# Nanobody variants against a Mobiluncus GNAT-family acetyltransferase

The target is a GNAT-family acetyltransferase from Mobiluncus.

Target sequence: MLRDGVIADAVCLEGAERECFGADAWEREAVASLLVHPDVSVRLSFSESGDLAAWAVWGLGEMSVPLRDLPPADRNQAIPTEARGDRLIRVLSLATRPNWQRKGYATQLLTDGLRRGRDWGYVGAVLEVRSGNKAAQSLYISQGFQVRAQLPFWFQNPAENGLIMVKMFF

Starting nanobody, numbered sequentially along the chain: EVQLVESGGGLVQPGRSLTLSCAASGFTSSINEMGWYRQAPGKQRELVAAITGDGTQYADSVKGRFTISRDNAKNSIYLQMNSLRPEDTALYYCAAQVELEFYKEFYWGQGTQVTVSS

Predicted starting complex, target first:
Amino acid sequence: MLRDGVIADAVCLEGAERECFGADAWEREAVASLLVHPDVSVRLSFSESGDLAAWAVWGLGEMSVPLRDLPPADRNQAIPTEARGDRLIRVLSLATRPNWQRKGYATQLLTDGLRRGRDWGYVGAVLEVRSGNKAAQSLYISQGFQVRAQLPFWFQNPAENGLIMVKMFF
Amino acid sequence: EVQLVESGGGLVQPGRSLTLSCAASGFTSSINEMGWYRQAPGKQRELVAAITGDGTQYADSVKGRFTISRDNAKNSIYLQMNSLRPEDTALYYCAAQVELEFYKEFYWGQGTQVTVSS
């Protein structure tokens, strides 16, 4: 079952964040601010037993990415910008708790956010992922993302290259 | 207004050298990382060199020939390109990364052309 996160979810999400991200996890105050931020969509996915299984955090509005800020596409393959928008929804976070992994929750959340982003008039979606995280990369590829660039030192603790991955909706 | 402005490109003969410069302006947050990328016609954009506070990284094809450096006082990076080859012909882009509270921003310049031919 999917629903929007609300401020009352902050405690549960802080715990789940620490379980999934350790030292890189957002603190309680950051989670709370995301839950009420007008340019953020937090979505929660629950198991049939009512346990929080996974969540996604989407950057909208000013937290989205202008199309012109992406690396230039091949000039011969430029796609015209639609009149309704020239921004991409950003995946700020997508996580599944360890006990719920490989059960389709991350795919459900990603499919949901991509559909909502398209319905809201975004032209695509963008994210950054560690170059060594092949499982996440495979998930994103399965949902139509493609690698746009590899960026050195994008991630820390440990230092690691990042991949910019993009899916265009049109 | 955030800007990255590349300069120093041109037409040169194989074996010669060029220095590219990139000046950053209009940034309100600290720049974490800067780097040089290149794209030849019909090819994917590739990393050339990157520099952070902790070190540098180079593409294998340019190691020993190219050197990236940074002048924090001028908010600039440079690419010294020695022993240029025809396969180094490309549009060279400067890029900068800024870390914000919940995400990172990445900015690109418009590029400077380097053409290596006889």
């Amino acid at each position: 079952m999917l629903r929007d996160g609300v401020i009352a979810d902050a405690v549960c999400l802080e715990g789940a964040e620490r379980e999934c991200f350790g030292a890189d996890a957002w603190e309680r105050e950051a989670v709370a601010s995301l839950l009420v931020h007008p340019d953020v969509s937090v979505r929660l996915s629950f198991s049939e037993s009512g346990d929080l299984a996974a969540w996604a955090v989407w950057g909208l509005g000013e937290m989205s990415v202008p199309l012109r800020d992406l690396p230039p596409a091949d000039r011969n393959q430029a796609i015209p910008t639609e009149a309704r928008g020239d921004r991409l929804i950003r995946v700020l976070s997508l996580a599944t708790r360890p006990n719920w992994q490989r059960k389709g929750y991350a795919t459900q959340l990603l499919t949901d956010g991509l559909r909502r982003g398209r319905d809201w008039g975004y032209v695509g979606a963008v994210l950054e992922v560690r170059s060594g995280n092949k499982a996440a990369q495979s998930l994103y590829i399965s949902q139509g993302f493609q690698v746009r660039a590899q960026l050195p030192f994008w991630f820390q603790n440990p230092a690691e290259n990042g991949l910019i991955m993009v899916k265009m909706f049109f | 207004e955030v800007q990255l402005v590349e300069s120093g490109g041109g037409l040169v003969q194989p074996g010669r050298s060029l220095t590219l410069s990139c000046a950053a302006s209009g940034f309100t947050s600290s720049i974490n990382e800067m780097g040089w990328y290149r794209q030849a016609p019909g090819k994917q954009r590739e990393l050339v060199a990157a520099i952070t506070g902790d070190g540098t990284q180079y593409a294998d094809s340019v190691k020993g020939r190219f050197t990236i450096s940074r002048d924090n006082a001028k908010n600039s990076i440079y690419l010294q390109m020695n022993s240029l080859r025809p396969e180094d012909t490309a549009l060279y882009y400067c890029a900068a990364q800024v870390e914000l509270e919940f995400y990172k921003e990445f900015y690109w310049g418009q590029g400077t052309q380097v053409t290596v031919s006889s």

All structures and outcomes here are computed, and none has been checked by experiment.

## 1. Thr52Arg

Thr52, in the binder's CDR2, rests against the target's loop residue Phe153. Replacing it with arginine brings a large predicted gain, and this design becomes the incumbent.

Arg52 also lies against Phe153. Elsewhere, binder Gln57 and Gln97 gain hydrogen bonds to target Asn161 and the Pro152 backbone, respectively. Binder Gln39 meets target Arg75, while binder Tyr93 leaves target Pro72. A longer side chain may cover the aromatic ring better and help the surrounding interface settle.

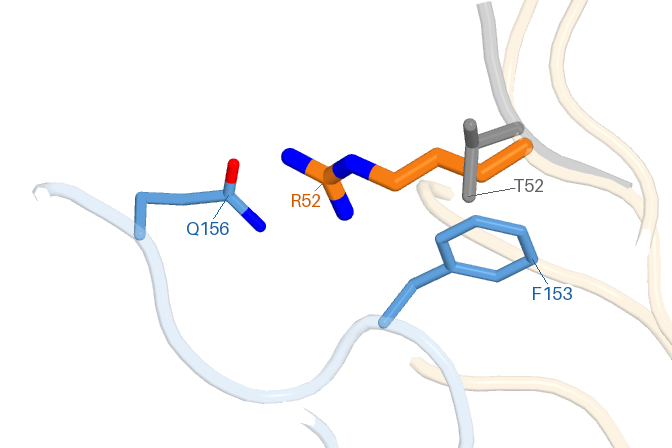
Thr52Arg beside target Phe153 and Gln156, with the old side chain gray, the new one orange and target residues blue. In every panel, a dashed line is a polar contact in that particular model; the text counts only contacts that most of the models share.

## 2. Gly55Met

Gly55 in CDR2 only grazes target Phe153. With methionine here, computed binding is about level, and the incumbent stays.

Met55 makes fuller contact with the ring, and the backbone of binder Lys104 gains a hydrogen bond to target Arg90. The extra contact may be too peripheral to matter.

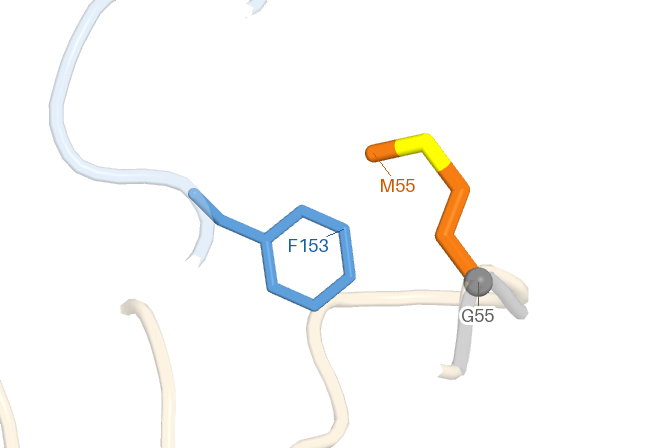
Gly55Met beside target Phe153.

## 3. Phe106Val

Valine replaces CDR3 residue Phe106, which leans on target Trp154. The design ranks worse and is set aside.

Val106 touches target Leu151 and Trp154, and new hydrogen bonds appear elsewhere. However, binder Tyr37 loses its bond to the target's Gln150 backbone, and binder Trp108 leaves target Ala149. A short side chain branching close to the backbone may seat this region less well.

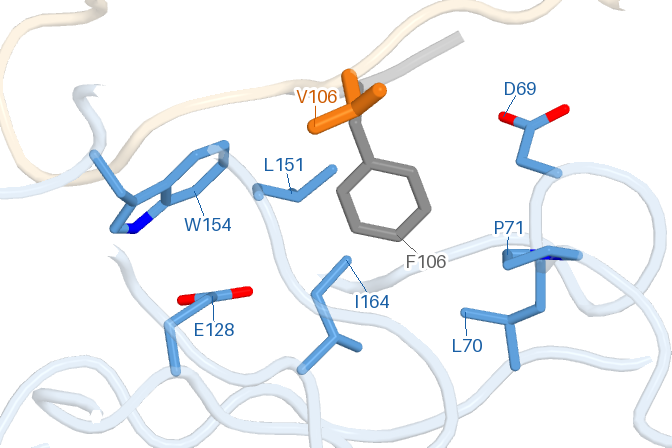
Phe106Val among target residues including Leu151, Trp154 and Ile164.

## 4. Ala50Arg

Ala50 in CDR2 sits against target Pro152 and Phe153. When it becomes arginine, computed binding goes down sharply, so alanine stays.

Arg50 contacts Phe153 and hydrogen-bonds to its backbone, but no longer meets Pro152. The whole pose shifts, and binder Glu33 loses its contact with target Phe153. Arginine is probably too large for a space that suits a methyl group.

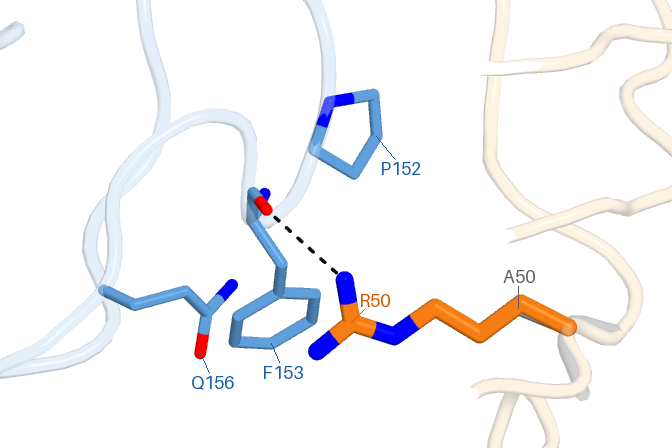
Ala50Arg near target Pro152, Phe153 and Gln156, with the old binder superimposed on the new pose.

## 5. Ile51Tyr

This mutation puts tyrosine in place of CDR2 residue Ile51, which scarcely reaches target Phe153. The result is a large predicted loss, and the incumbent stands.

Tyr51 is just as marginal a contact, but the interactions that binder Gln39, Gln57 and Gln97 gained in design 1 disappear as framework contacts rearrange. This position usually faces a nanobody's core, so a bulky ring may disturb CDR2 from within.

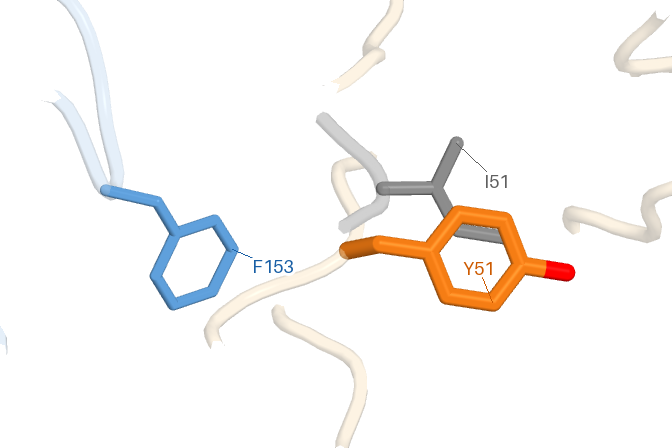
Ile51Tyr with target Phe153.

## 6. Glu33Thr

Glu33 in CDR1 lies against target Phe153. The threonine design is superior by the score and takes over as the incumbent.

Thr33 keeps that contact, and binder Leu47 now reaches target Gln150. A small neutral residue plausibly suits the hydrophobic ring better than a carboxylate, which is costly to shield from water.

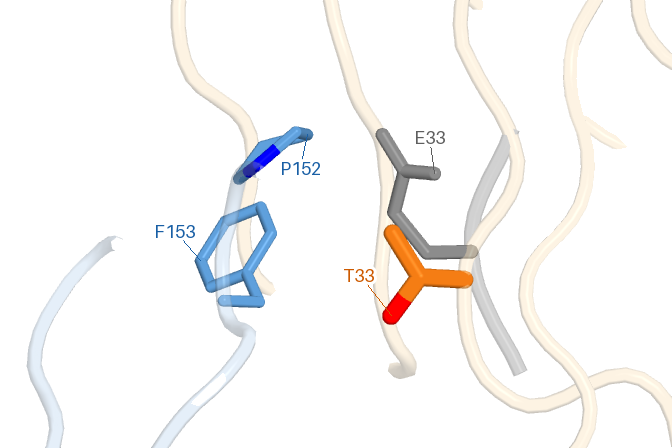
Glu33Thr beside target Pro152 and Phe153.

## 7. Arg52Gln

Binder Arg52, in contact with target Phe153, changes to glutamine. The ranking hardly moves, and arginine is retained.

Gln52 still meets the ring, while binder Pro41 gains contact with target Arg75. The positive charge thus seems dispensable, at least alongside Thr33. Reach, which both residues have over threonine, may be what counts.

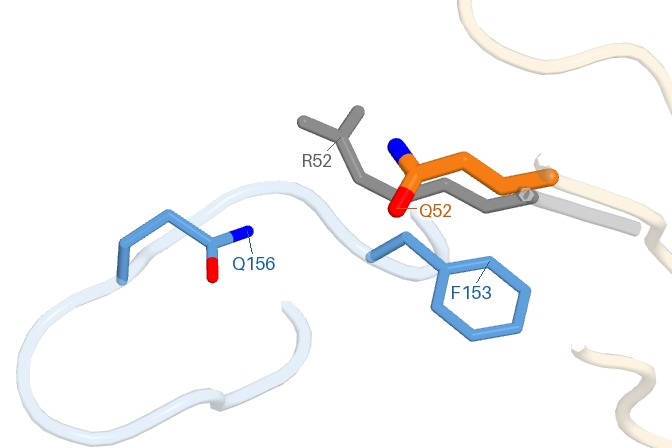
Arg52Gln near target Phe153 and Gln156.

## 8. Phe106Leu

In the incumbent, binder Phe106 touches both Leu151 and Trp154 of the target. With leucine in its place, computed binding goes up, and the mutation is carried forward.

Leu106 only brushes those residues, and no contact is gained elsewhere, so the contacts do not explain the result. Leucine may fit more easily than an aromatic ring while avoiding valine's branching near the backbone.

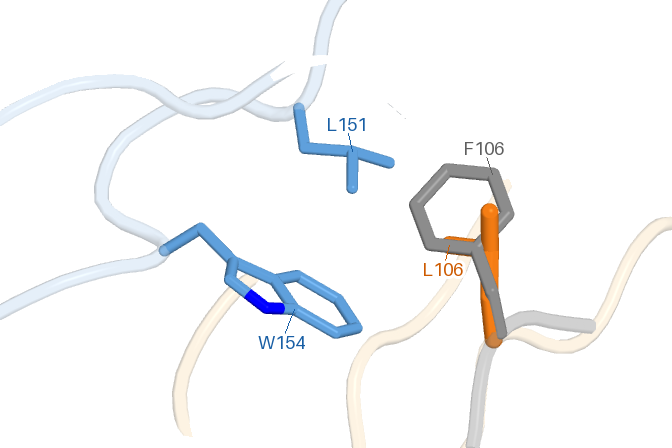
Phe106Leu with target Leu151 and Trp154.

## 9. Gln97Ile

Gln97 in CDR3 hydrogen-bonds to the backbone of target Pro152 and rests on target Trp154. Isoleucine ranks about equally and is not adopted.

Ile97 cannot make that bond but has nonpolar contact with both residues. Binder Arg45 also meets target Pro72, and binder Trp108 bonds to the target's Asp69 backbone. These additions may offset the missing bond.

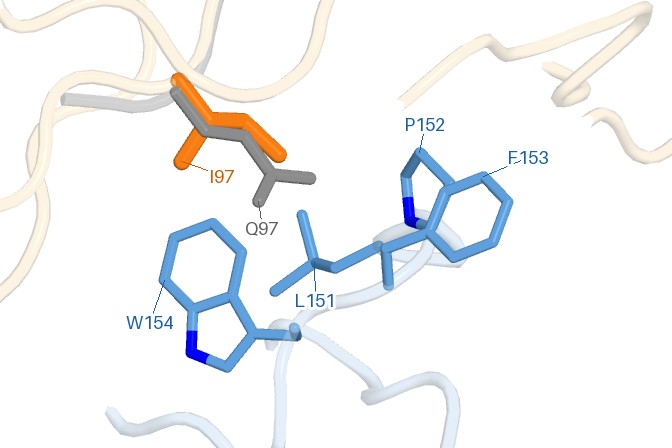
Gln97Ile beside target residues Leu151 through Trp154.

## 10. Gly55Phe

Phenylalanine replaces binder Gly55, at the fringe of target Phe153. There is no clear predicted gain or loss, and glycine remains.

Phe55 lies against the target's ring with no other contact changes. As with methionine, more hydrophobic surface here appears to add little.

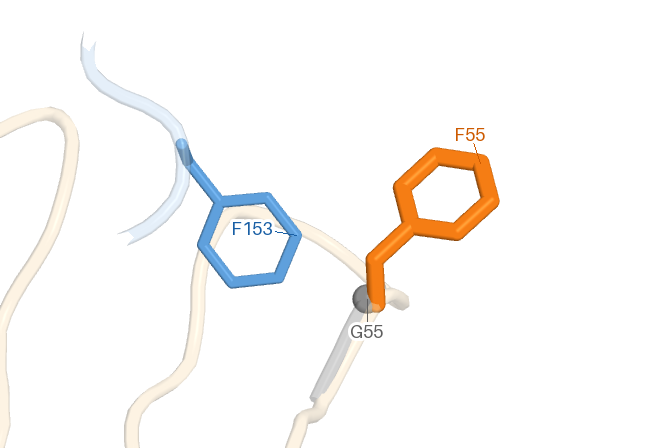
Gly55Phe next to target Phe153.

## 11. Gln97Met

Binder Gln97, with its bond to the target's Pro152 backbone and its contact with Trp154, becomes methionine. By the score the two designs are about even, leaving the incumbent in place.

Met97 keeps only the Trp154 contact. Binder Trp108 gains a hydrogen bond to the target's Asp69 backbone, while binder Phe102 leaves target Met63. Covering Trp154, as glutamine, isoleucine and methionine all do, may be this position's main role.

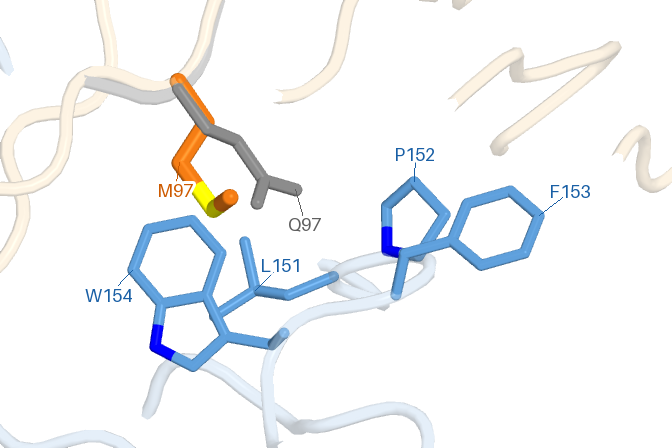
Gln97Met near target residues Leu151 through Trp154.

## 12. Leu106Tyr

Binder Leu106 makes only glancing contact with target Leu151 and Trp154. The tyrosine design is inferior by the score, so leucine is kept.

Tyr106 presses against target Glu128, Leu151, Trp154 and Ile164 and hydrogen-bonds to Glu128. Binder Tyr37 and Gln113 gain contacts too. Crowding, or the cost of burying polar groups, may outweigh these additions: a richer set of contacts need not rank better.

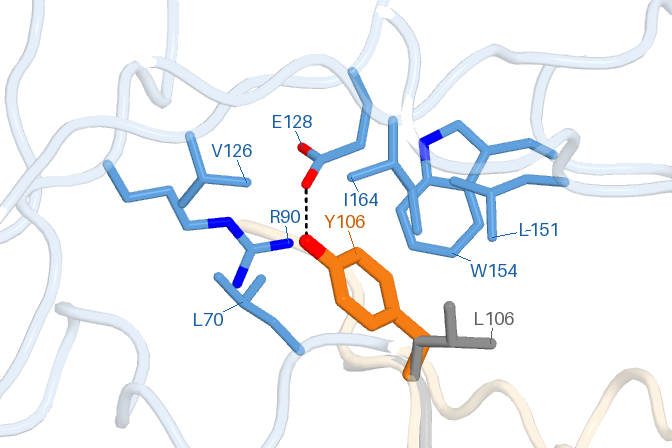
Leu106Tyr among target residues including Glu128, Leu151, Trp154 and Ile164.

## 13. Glu105Asp

Glu105 in CDR3 forms a salt bridge with target Arg90. Shortening it to aspartate leaves computed binding essentially unchanged, and the incumbent holds.

Asp105 makes the same bridge, probably because the flexible arginine can meet a carboxylate at either length.

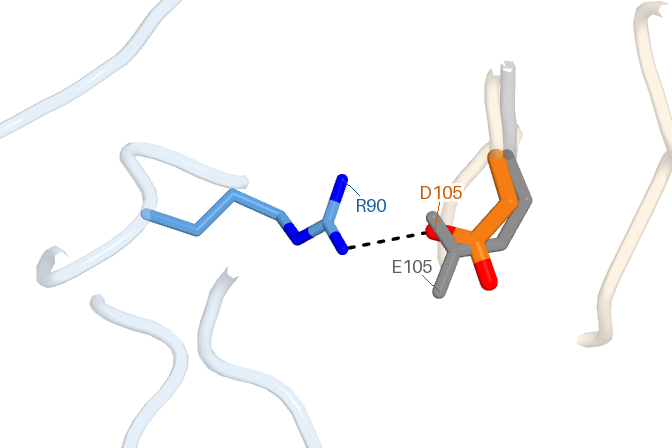
Glu105Asp with target Arg90.

## 14. Gln57Phe

Gln57 in CDR2 touches target Pro152 and Phe153 and hydrogen-bonds to target Asn161. The design with phenylalanine ranks alongside the incumbent and does not replace it.

Phe57 retains just the Phe153 contact. Either contact between the rings compensates, or the lost interactions contribute little.

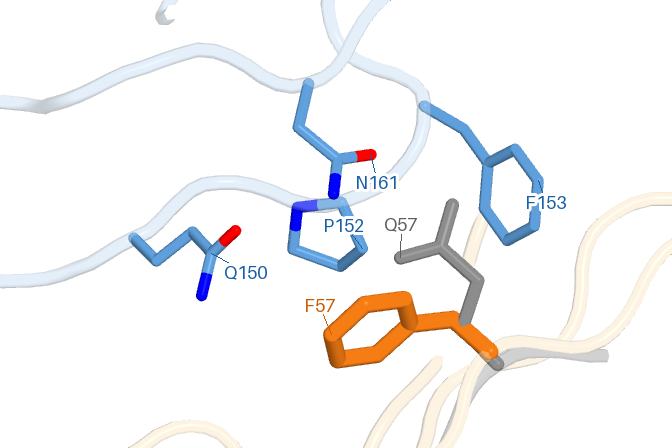
Gln57Phe near target Gln150, Pro152, Phe153 and Asn161.

## 15. Tyr103Phe

Tyr103 in CDR3 nestles against target Met63, Arg90 and Leu92. Changing it to phenylalanine makes little predicted difference, and tyrosine stays.

Phe103 meets the same residues, suggesting that the ring supplies the contact and the hydroxyl is optional.

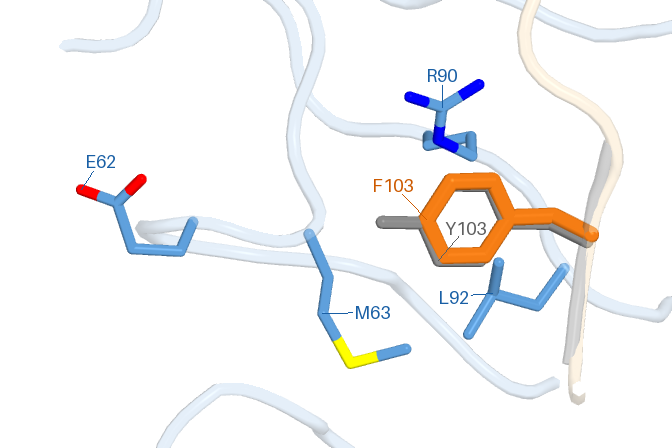
Tyr103Phe beside target Glu62, Met63, Arg90 and Leu92.

## 16. Gly55Gln

Binder Gly55, just within reach of target Phe153, changes to glutamine. Computed binding holds roughly steady, and the mutation is not kept.

Gln55 rests on the ring, and binder Trp108 gains a hydrogen bond to the target's Asp69 backbone. Polar, aliphatic and aromatic replacements all behave alike, which points to a tolerant edge position.

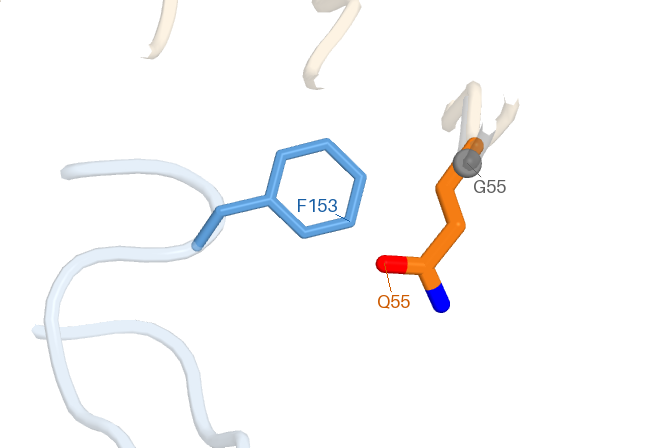
Gly55Gln with target Phe153.

## The final design and what the predictions favor

The best design overall is design 8, which carries Glu33Thr, Thr52Arg and Phe106Leu. It ranks far better than the start, and its interface is predicted with confidence.

Final sequence: EVQLVESGGGLVQPGRSLTLSCAASGFTSSINTMGWYRQAPGKQRELVAAIRGDGTQYADSVKGRFTISRDNAKNSIYLQMNSLRPEDTALYYCAAQVELEFYKELYWGQGTQVTVSS

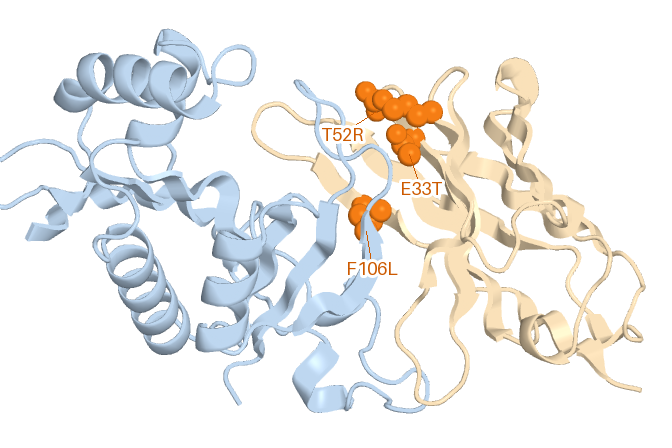
The final complex, with the target pale blue, the binder pale orange and the side chains from Glu33Thr, Thr52Arg and Phe106Leu as orange spheres.

The predictions favor a binder that surrounds the target's Pro152, Phe153 and Trp154 loop. Around Phe153, they prefer small, neutral threonine to glutamate at binder position 33, compact alanine at 50, and a long side chain such as arginine or glutamine at 52. Binder positions 55, 57 and 97 accept both polar and hydrophobic residues. At 106, near target Leu151 and Trp154, medium-sized leucine does best among the residues tried.

CDR3 extends the interface with an aromatic ring at 103 and an acid at 105 facing target Arg90, although only conservative mutations test these. Binder Phe102 lies on target Trp26, Ala30, Leu34 and Met63, and binder Lys104 bonds to the target's Trp154 backbone. Framework residues, including Tyr37, Gln39, Leu47 and Trp108, add further contacts. Phe102, Lys104 and the framework are never varied, so their importance is inferred from the modelled structure alone.

The predictions disfavor a bulky arginine at binder position 50, tyrosine in place of Ile51, and valine or an aromatic ring at 106. On this target, a side chain that fits the available space appears to matter more than one that adds contacts.